Side-chain recognition in a minibinder for S-adenosylhomocysteine hydrolase

The target is a bacterial protein listed as S-adenosylhomocysteine hydrolase, and the sequence used here may be a single domain of it. Its binding site spreads across helices, strands and loops, mixing nonpolar side chains with charged and polar ones.

Target sequence: MNIKKHYNTAFRAELINKINCIKSRVFSRDDLTKDHSNREQLRLNRALRTFIDEGIIIKIAHGLFAKAEPMTIPGRDTQPVLTEPFEAVATEALDKLGIKWELGSAIRDYNAGKTTQVPAVFSVRLKSRFRGSIHAEGRKLIFEGGINAR

Starting binder, 89 residues: METRREIAERLLKRIEKVKKKLDEFLEDFKFYANGSSMELYRDVVNEVSKNPLEKYSEEEIEEFLDQVEKKIEKAREVVEEFKKEHGIN

This is the structural model for those sequences.
């Protein structure tokens, strides 16, 4: 009897549909279910791990995910990349976490006309405490003047 | 009936067009480009431009170039919106 297999297929399809319908660039487990039972959380954890392995989402911070897609290059293994630019995803992740932030000094100097070229490095200055990291595609959001208490 | 040489020449024209778009994006939007998947795309575009059809079929190259162009277009859209939202010139 294939009841368990059929049920898992429906659950997967429901989650993918939810993820595709999420309007924000960043989402959490709470965006996918309000059911905190052990059974539901275990099912969700397994599904999310599968989606990460398939490259349809990337875990960008503790408890936070972003939509991804496979990057297909001739003759190479497929790898997951964000569907949108990292800076837009990462700053939205700060907003989702309730972390206040502003543009780093390099970007502010560019805006003020002190430099003539767009900075090569994107950074933000945190205006509230945050001890985690936000990362994807081998990149990490850079915190200007911040303290990273390892 | 198109020869293999004629196909390669047509692909080179397309590859150069895509390479130009990609190089322009990398220059115009440096911090969105550095350490990004766009740099990897550039490396591969440069690789296939040396000898089209050596390792890959015409279809594989065309699909790859379509992917690169779509990614650039989306990235430009989002970056321009992001710049407006956060007051970046």
């Amino acid at each position: 009897m294939n009841i368990k297999k059929h049920y898992n297929t429906a659950f997967r399809a429901e989650l993918i549909n939810k993820i595709n319908c999420i309007k924000s660039r960043v989402f959490s487990r709470d965006d996918l279910t309000k059911d905190h039972s052990n059974r539901e959380q275990l099912r969700l954890n397994r599904a999310l791990r599968t989606f990460i392995d398939e490259g349809i989402i990337i875990k960008i911070a503790h408890g936070l995910f972003a939509k991804a897609e496979p990057m297909t290059i001739p003759g190479r293994d497929t790898q997951p990349v964000l569907t949108e630019p990292f800076e837009a995803v990462a700053t939205e992740a700060l907003d989702k976490l309730g972390i206040k932030w502003e543009l780093g000094s390099a970007i502010r100097d560019y805006n003020a006309g002190k430099t003539t070229q767009v900075p090569a490095v994107f950074s933000v200055r945190l205006k509230s405490r945050f001890r985690g990291s936000i990362h994807a595609e081998g990149r990490k959001l850079i915190f200007e003047g911040g303290i990273n208490a390892r | 009936m198109e020869t293999r040489r004629e196909i390669a020449e047509r692909l080179l024209k397309r590859i150069e067009k895509v390479k130009k778009k990609l190089d322009e994006f990398l220059e115009d939007f440096k911090f969105y480009a550095n350490g990004s998947s766009m740099e990897l795309y550039r490396d591969v575009v440069n690789e296939v431009s040396k000898n089209p059809l050596e390792k890959y079929s015409e279809e594989e190259i065309e699909e790859f170039l379509d992917q690169v162009e779509k990614k650039i277009e989306k990235a430009r859209e989002v970056v321009e919106e992001f710049k407006k939202e956060h007051g970046i010139n």

The binder's second and third helices meet the target stretch from M71 to G75, and the third continues past target E84, P85 and A88 toward W101. A binder loop lies against target V118 to F122, while the binder's tail reaches target N111.

All structures and effects on binding described here are computed rather than measured, and they may be mistaken. Each round compares a variant with the reference, the best design up to that point.

Round 1. S37K, in the second helix, is predicted to boost binding. Serine meets only target M71, whereas lysine also reaches V81 and E137 and forms a hydrogen bond with Q79. A long chain with a charged tip appears to suit this mixed surface, and the variant becomes the reference.

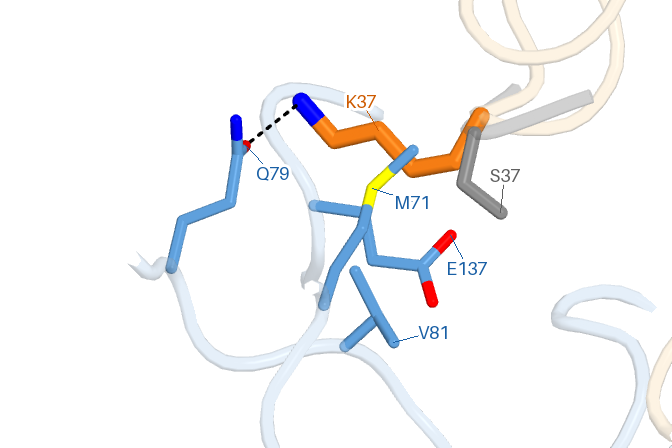
S37K, with the old side chain in gray, the new one in orange, and target M71, Q79, V81 and E137 in blue. Only one of the repeated predictions is pictured each time, with dashes for its possible hydrogen bonds; a bond that most other predictions lack is treated as absent in the text.

Round 2. Q67M, in the third helix, comes out behind in the prediction. Glutamine hydrogen-bonds to the backbone of target T72, which methionine cannot do. It rests against target M71 instead, while binder K37, L40 and Y41 lose touch with that residue. Gains at target P74 and G75 apparently fail to compensate.

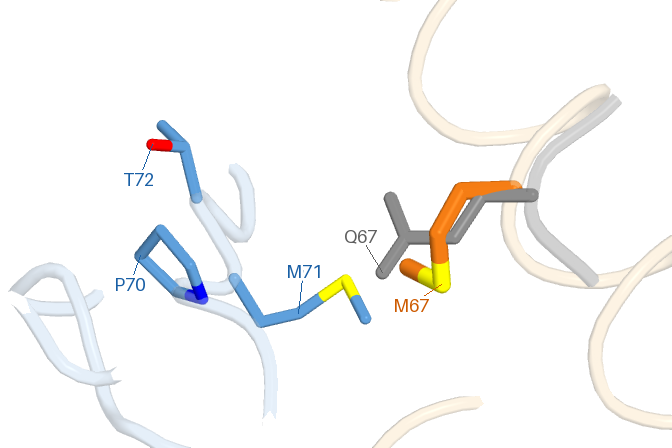
Q67M beside target P70, M71 and T72.

Round 3. D43E leaves predicted binding about the same and is not kept. Neither acid makes a lasting contact with the target from this second-helix position, so the extra length probably has little to act on.

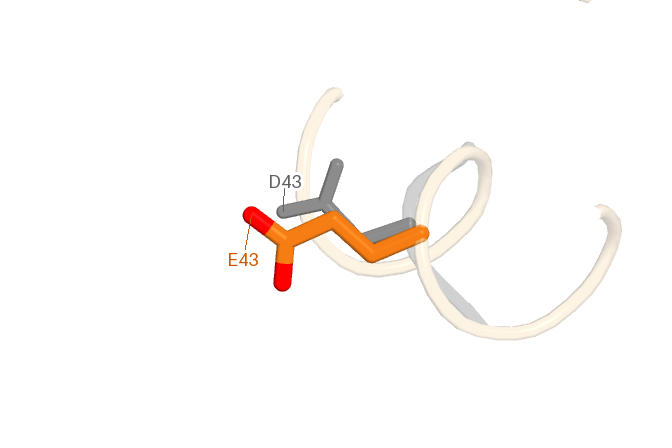
D43E, with no target residue near enough to draw.

Round 4. With F31Y, the design is less likely to bind, by the model. The loop phenylalanine lies along target V118 to F122 and shares a backbone hydrogen bond with P119. Tyrosine reaches target I107 but gives up A120, V121 and that bond, suggesting that a hydroxyl fits this nonpolar patch poorly.

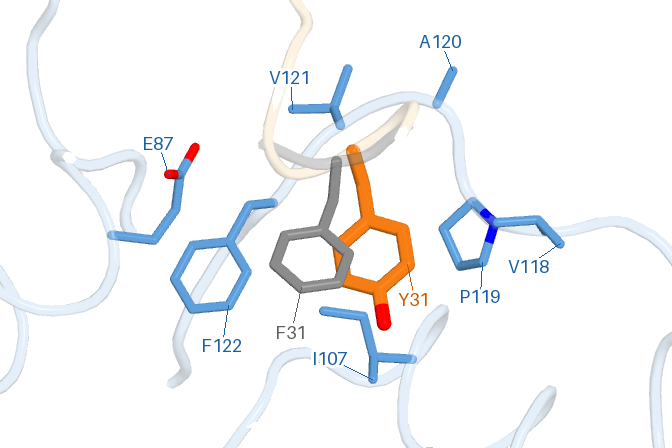
F31Y among target I107, V118, P119, A120, V121 and F122.

Round 5. L40F, in the second helix, finishes level in the prediction, so leucine stays. The ring keeps target I73 but loses M71. Other binder residues gain contacts at target P74 and G75 and shed them at M71, V81 and P119, which may amount to an even trade.

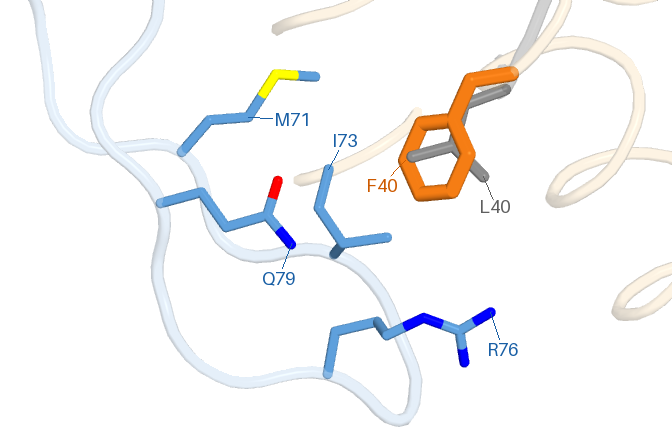
L40F near target M71, I73, R76 and Q79.

Round 6. H86N is predicted to diminish binding. Histidine, at the end of the third helix, leans against target W101 and L103. Asparagine only grazes them, probably because it is smaller and has no ring.

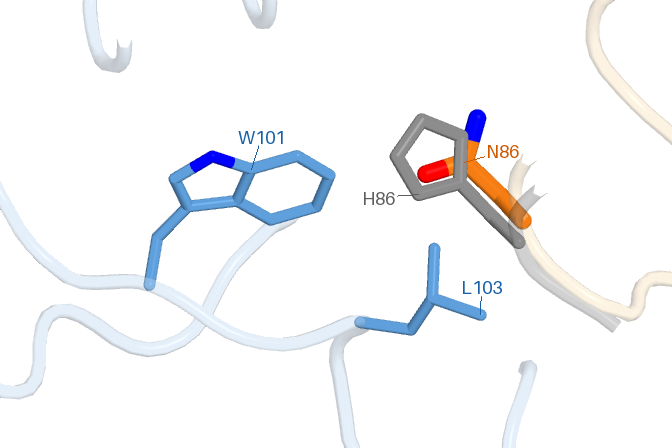
H86N with target W101 and L103.

Round 7. Y32L comes out ahead in the prediction and joins K37 in the reference. Both residues touch target E87 from the binder's loop, but leucine also meets F122, a plausible partner for its nonpolar branches. Nearby, binder K30 gains target V118, and binder F31 gains target Y110 while losing its backbone bond to P119.

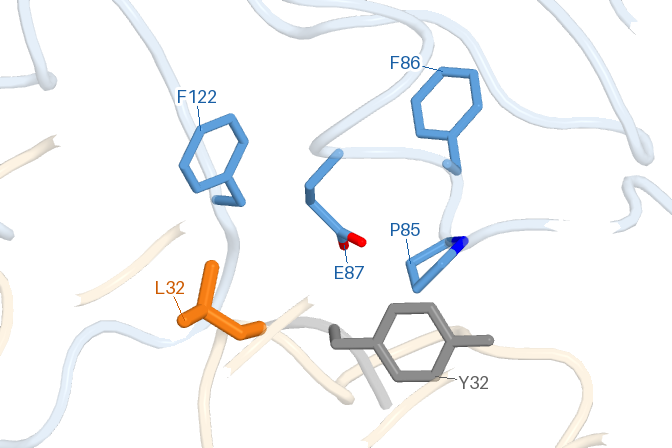
Y32L alongside target P85, F86, E87 and F122.

Round 8. Together, F31Y and L32M make binding less likely, by the model. Methionine retains leucine's partners, target E87 and F122, while tyrosine loses target Y110, V118 and V121. Tyrosine is the likelier cause, given round 4, although methionine's effect is not isolated.

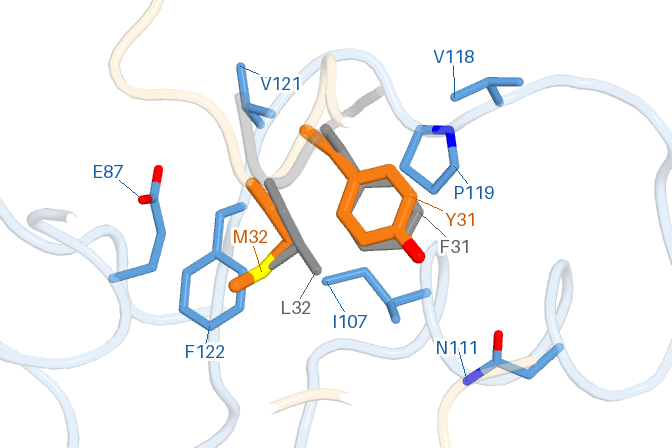
F31Y and L32M amid target E87, I107, V118, P119, V121 and F122.

Round 9. The prediction puts F31L behind the reference. Leucine holds target I107, P119 and V121 and adds F122, but no longer reaches Y110 or V118. Binder N34 also loses its hydrogen bond to target A120. Nonpolar character alone seems insufficient without the breadth of the ring.

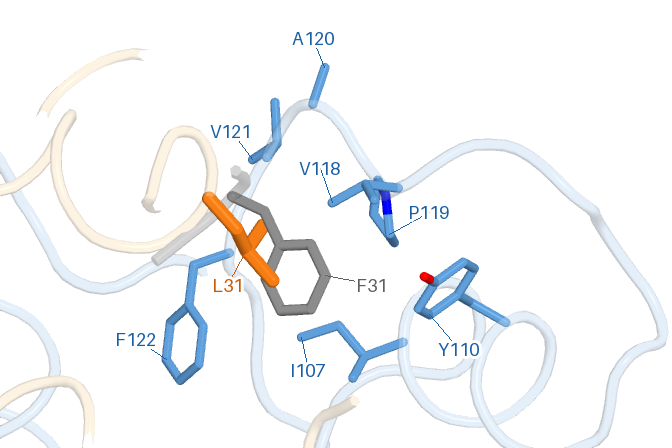
F31L with target I107, Y110 and V118 through F122.

Round 10. F82L is predicted to diminish binding sharply. From the third helix, phenylalanine spans target A88, T91 and F122. Leucine exchanges all of these for L103, and contacts along the helix rearrange, so the large ring may help to seat the whole helix.

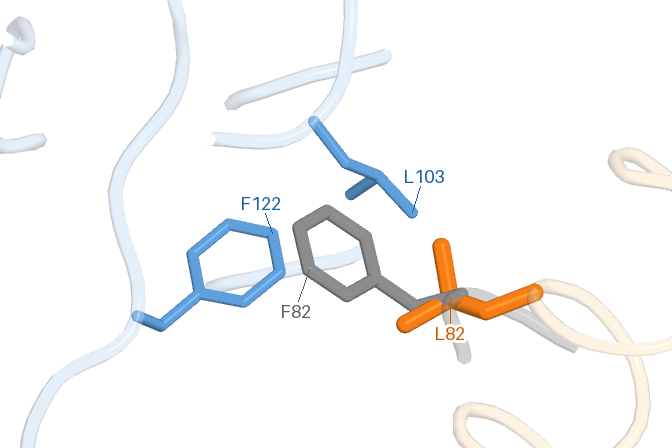
F82L near target L103 and F122, with the old binder laid onto the new pose.

Round 11. F31R falls far behind in the prediction. Arginine keeps target V118 and P119 but loses I107, Y110 and V121. Its charge finds no salt bridge and is probably costly to place against this largely nonpolar surface.

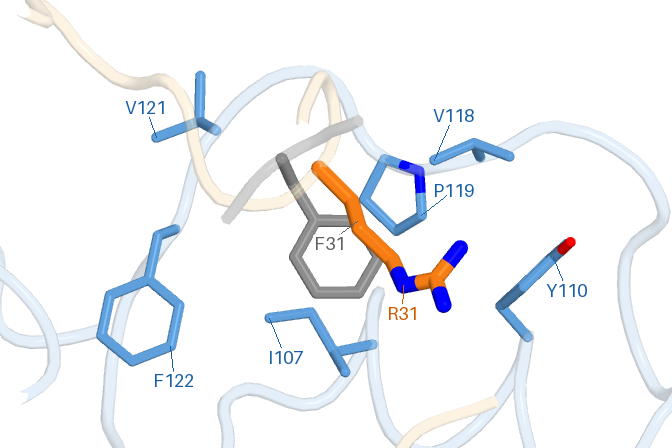
F31R facing target I107, Y110, V118, P119, V121 and F122.

Round 12. N89W, at the binder's last residue, makes the design much less likely to bind, by the model. Its backbone still bonds to target N111, and the new ring lies against that residue, but the hydrogen bond from the asparagine side chain to the N111 backbone is gone. Bulk seems a poor substitute for that small polar link.

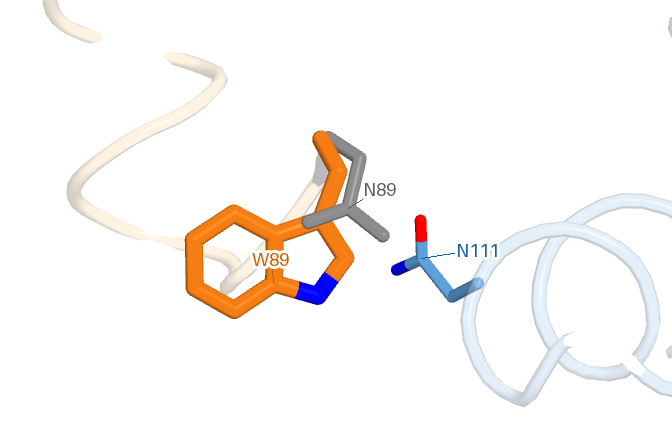
N89W next to target N111.

Round 13. N34D with Y41I brings no clear change in predicted binding, and neither is retained. In the loop, a hydrogen bond to the backbone of target A120 gives way to one between the binder's backbone and target R139. In the second helix, isoleucine keeps target M71 but loses I73. The separate effects could be small or could cancel.

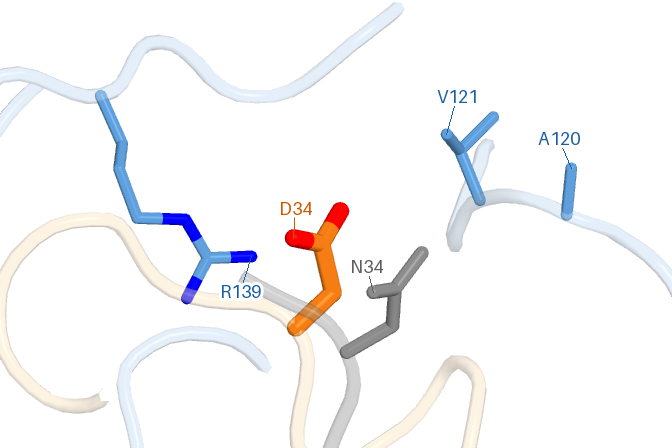
N34D with target A120, V121 and R139.

Round 14. The pair F31N and Y56M comes out far behind in the prediction. Asparagine retains only target V118 from the ring's broad footprint. Methionine, in another loop, still touches target P74 but loses G75, including the hydrogen bond to its backbone. Either loss, or both, could account for the drop.

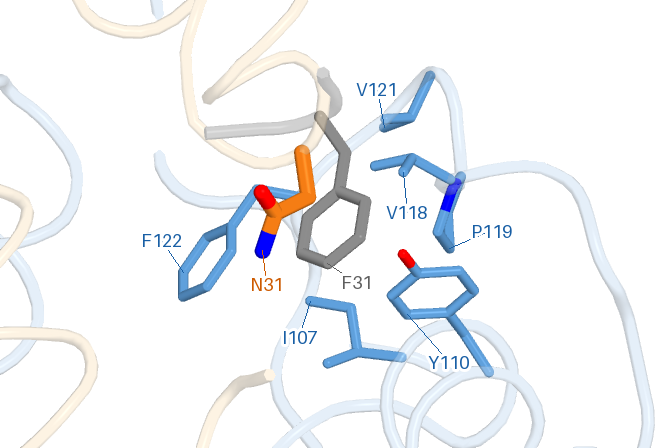
F31N beside target I107, Y110, V118, P119, V121 and F122.

Round 15. Combining G35Q and K70H is predicted to diminish binding. Loop position 35 only brushes target R139 before and after, and position 70, in the third helix, loses a faint contact with target E69. Binder N34 shifts from target A120 to P85 and F86, but the contacts offer no clear explanation.

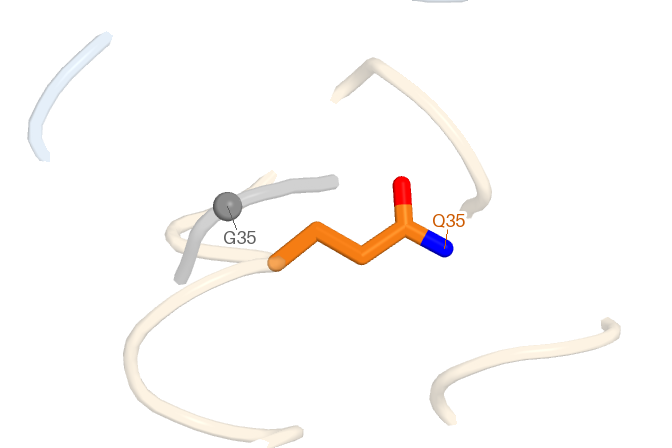
G35Q, with no target residue within drawing range.

Round 16. I88S lowers the likelihood of binding, by the model. Isoleucine rests the binder's tail against target L103, whereas serine merely skims N111. Although binder F82 and H86 pick up target L103, the tail appears to benefit from a nonpolar anchor of its own.

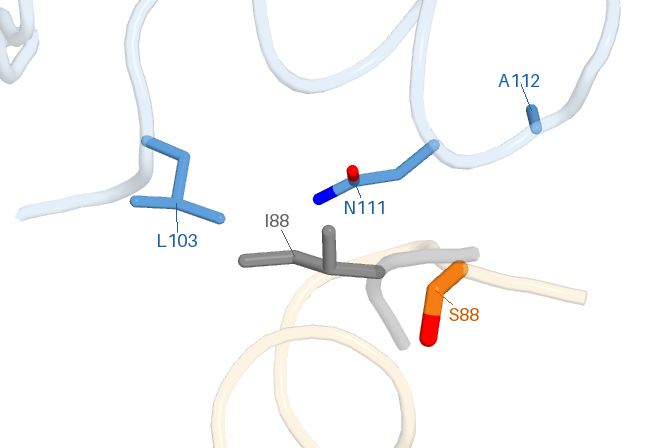
I88S near target L103, N111 and A112.

Round 17. H86M ends up behind the reference in the prediction. Both side chains touch target W101, so the contacts do not explain the difference. A preference for histidine's flat ring would fit both this result and round 6.

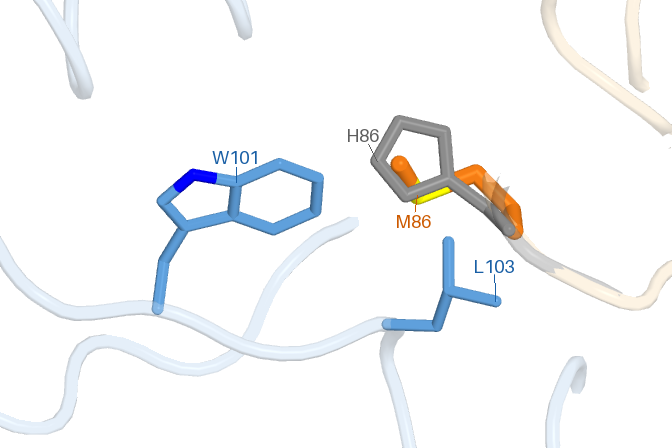
H86M beside target W101 and L103.

Round 18. V48L and V79L together are predicted to boost binding, and both enter the reference. In the second helix, L48 reaches target P74 where valine had no lasting contact. In the third, L79 keeps target P85. Binder L40 and V44 also gain target R76, and binder F82 gains target E87. Longer nonpolar side chains may fill the interface better, but neither edit can be credited alone.

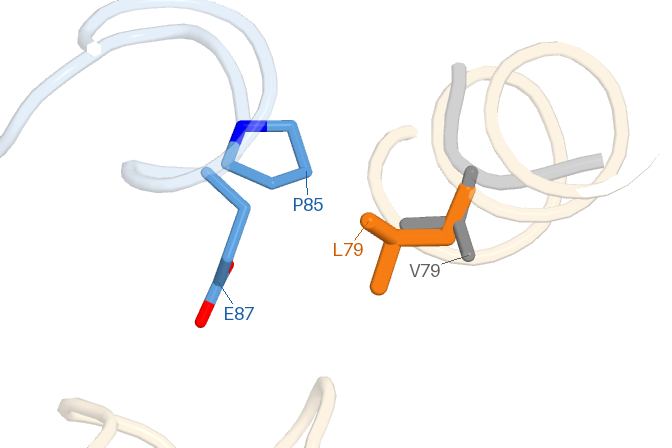
V79L with target P85 and E87.

Round 19. K71R, in the third helix, is about even with the reference in the prediction, and lysine remains. Arginine reproduces the salt bridge to target E69, the contacts with M71 and V81, and the hydrogen bond to the L82 backbone. Either long, basic side chain seems to serve.

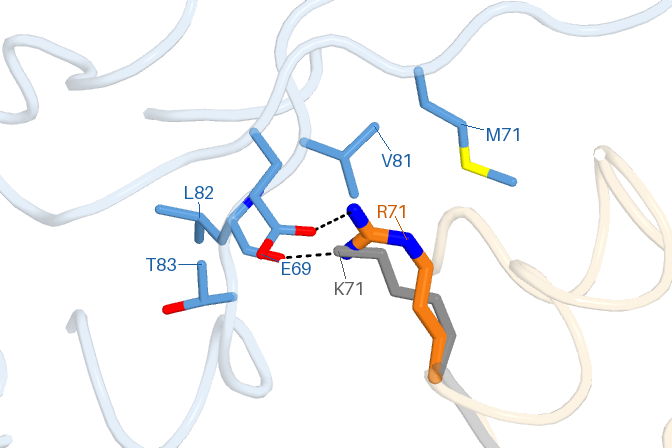
K71R among target E69, M71, V81, L82 and T83.

The best design of the series is that of round 18, carrying Y32L, S37K, V48L and V79L. It comes out far ahead of the start in the prediction, and its interface is modelled with confidence.

Final binder: METRREIAERLLKRIEKVKKKLDEFLEDFKFLANGSKMELYRDVVNELSKNPLEKYSEEEIEEFLDQVEKKIEKAREVLEEFKKEHGIN

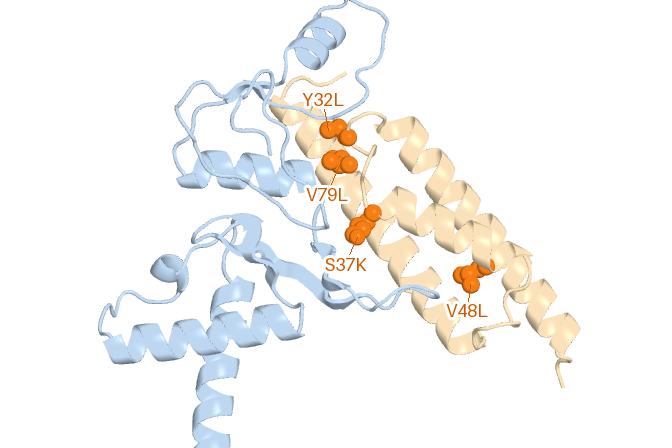
The final complex, with the target in pale blue, the binder in pale orange, and side chains that differ from the start as orange spheres.

Against this target, the predictions favor an interface built around phenylalanines at binder positions 31 and 82. F31 covers the patch around target I107, Y110, P119 and V121, and F82 sits against target A88, T91 and F122. Nonpolar support comes from leucine at 32, the leucine pair at 48 and 79, and isoleucine at 88. Among the binder's polar residues, the model prefers lysine at 37 to reach target Q79, glutamine at 67, lysine or arginine at 71 opposite target E69, histidine at 86 against target W101, and asparagine at 89 to bond with target N111.

The predictions weigh most heavily against arginine at binder position 31, leucine in place of the ring at 82, and tryptophan at 89. Even conservative edits at 31, to tyrosine or leucine, are expected to diminish binding, whereas positions 40 and 43 tolerate the replacements tried.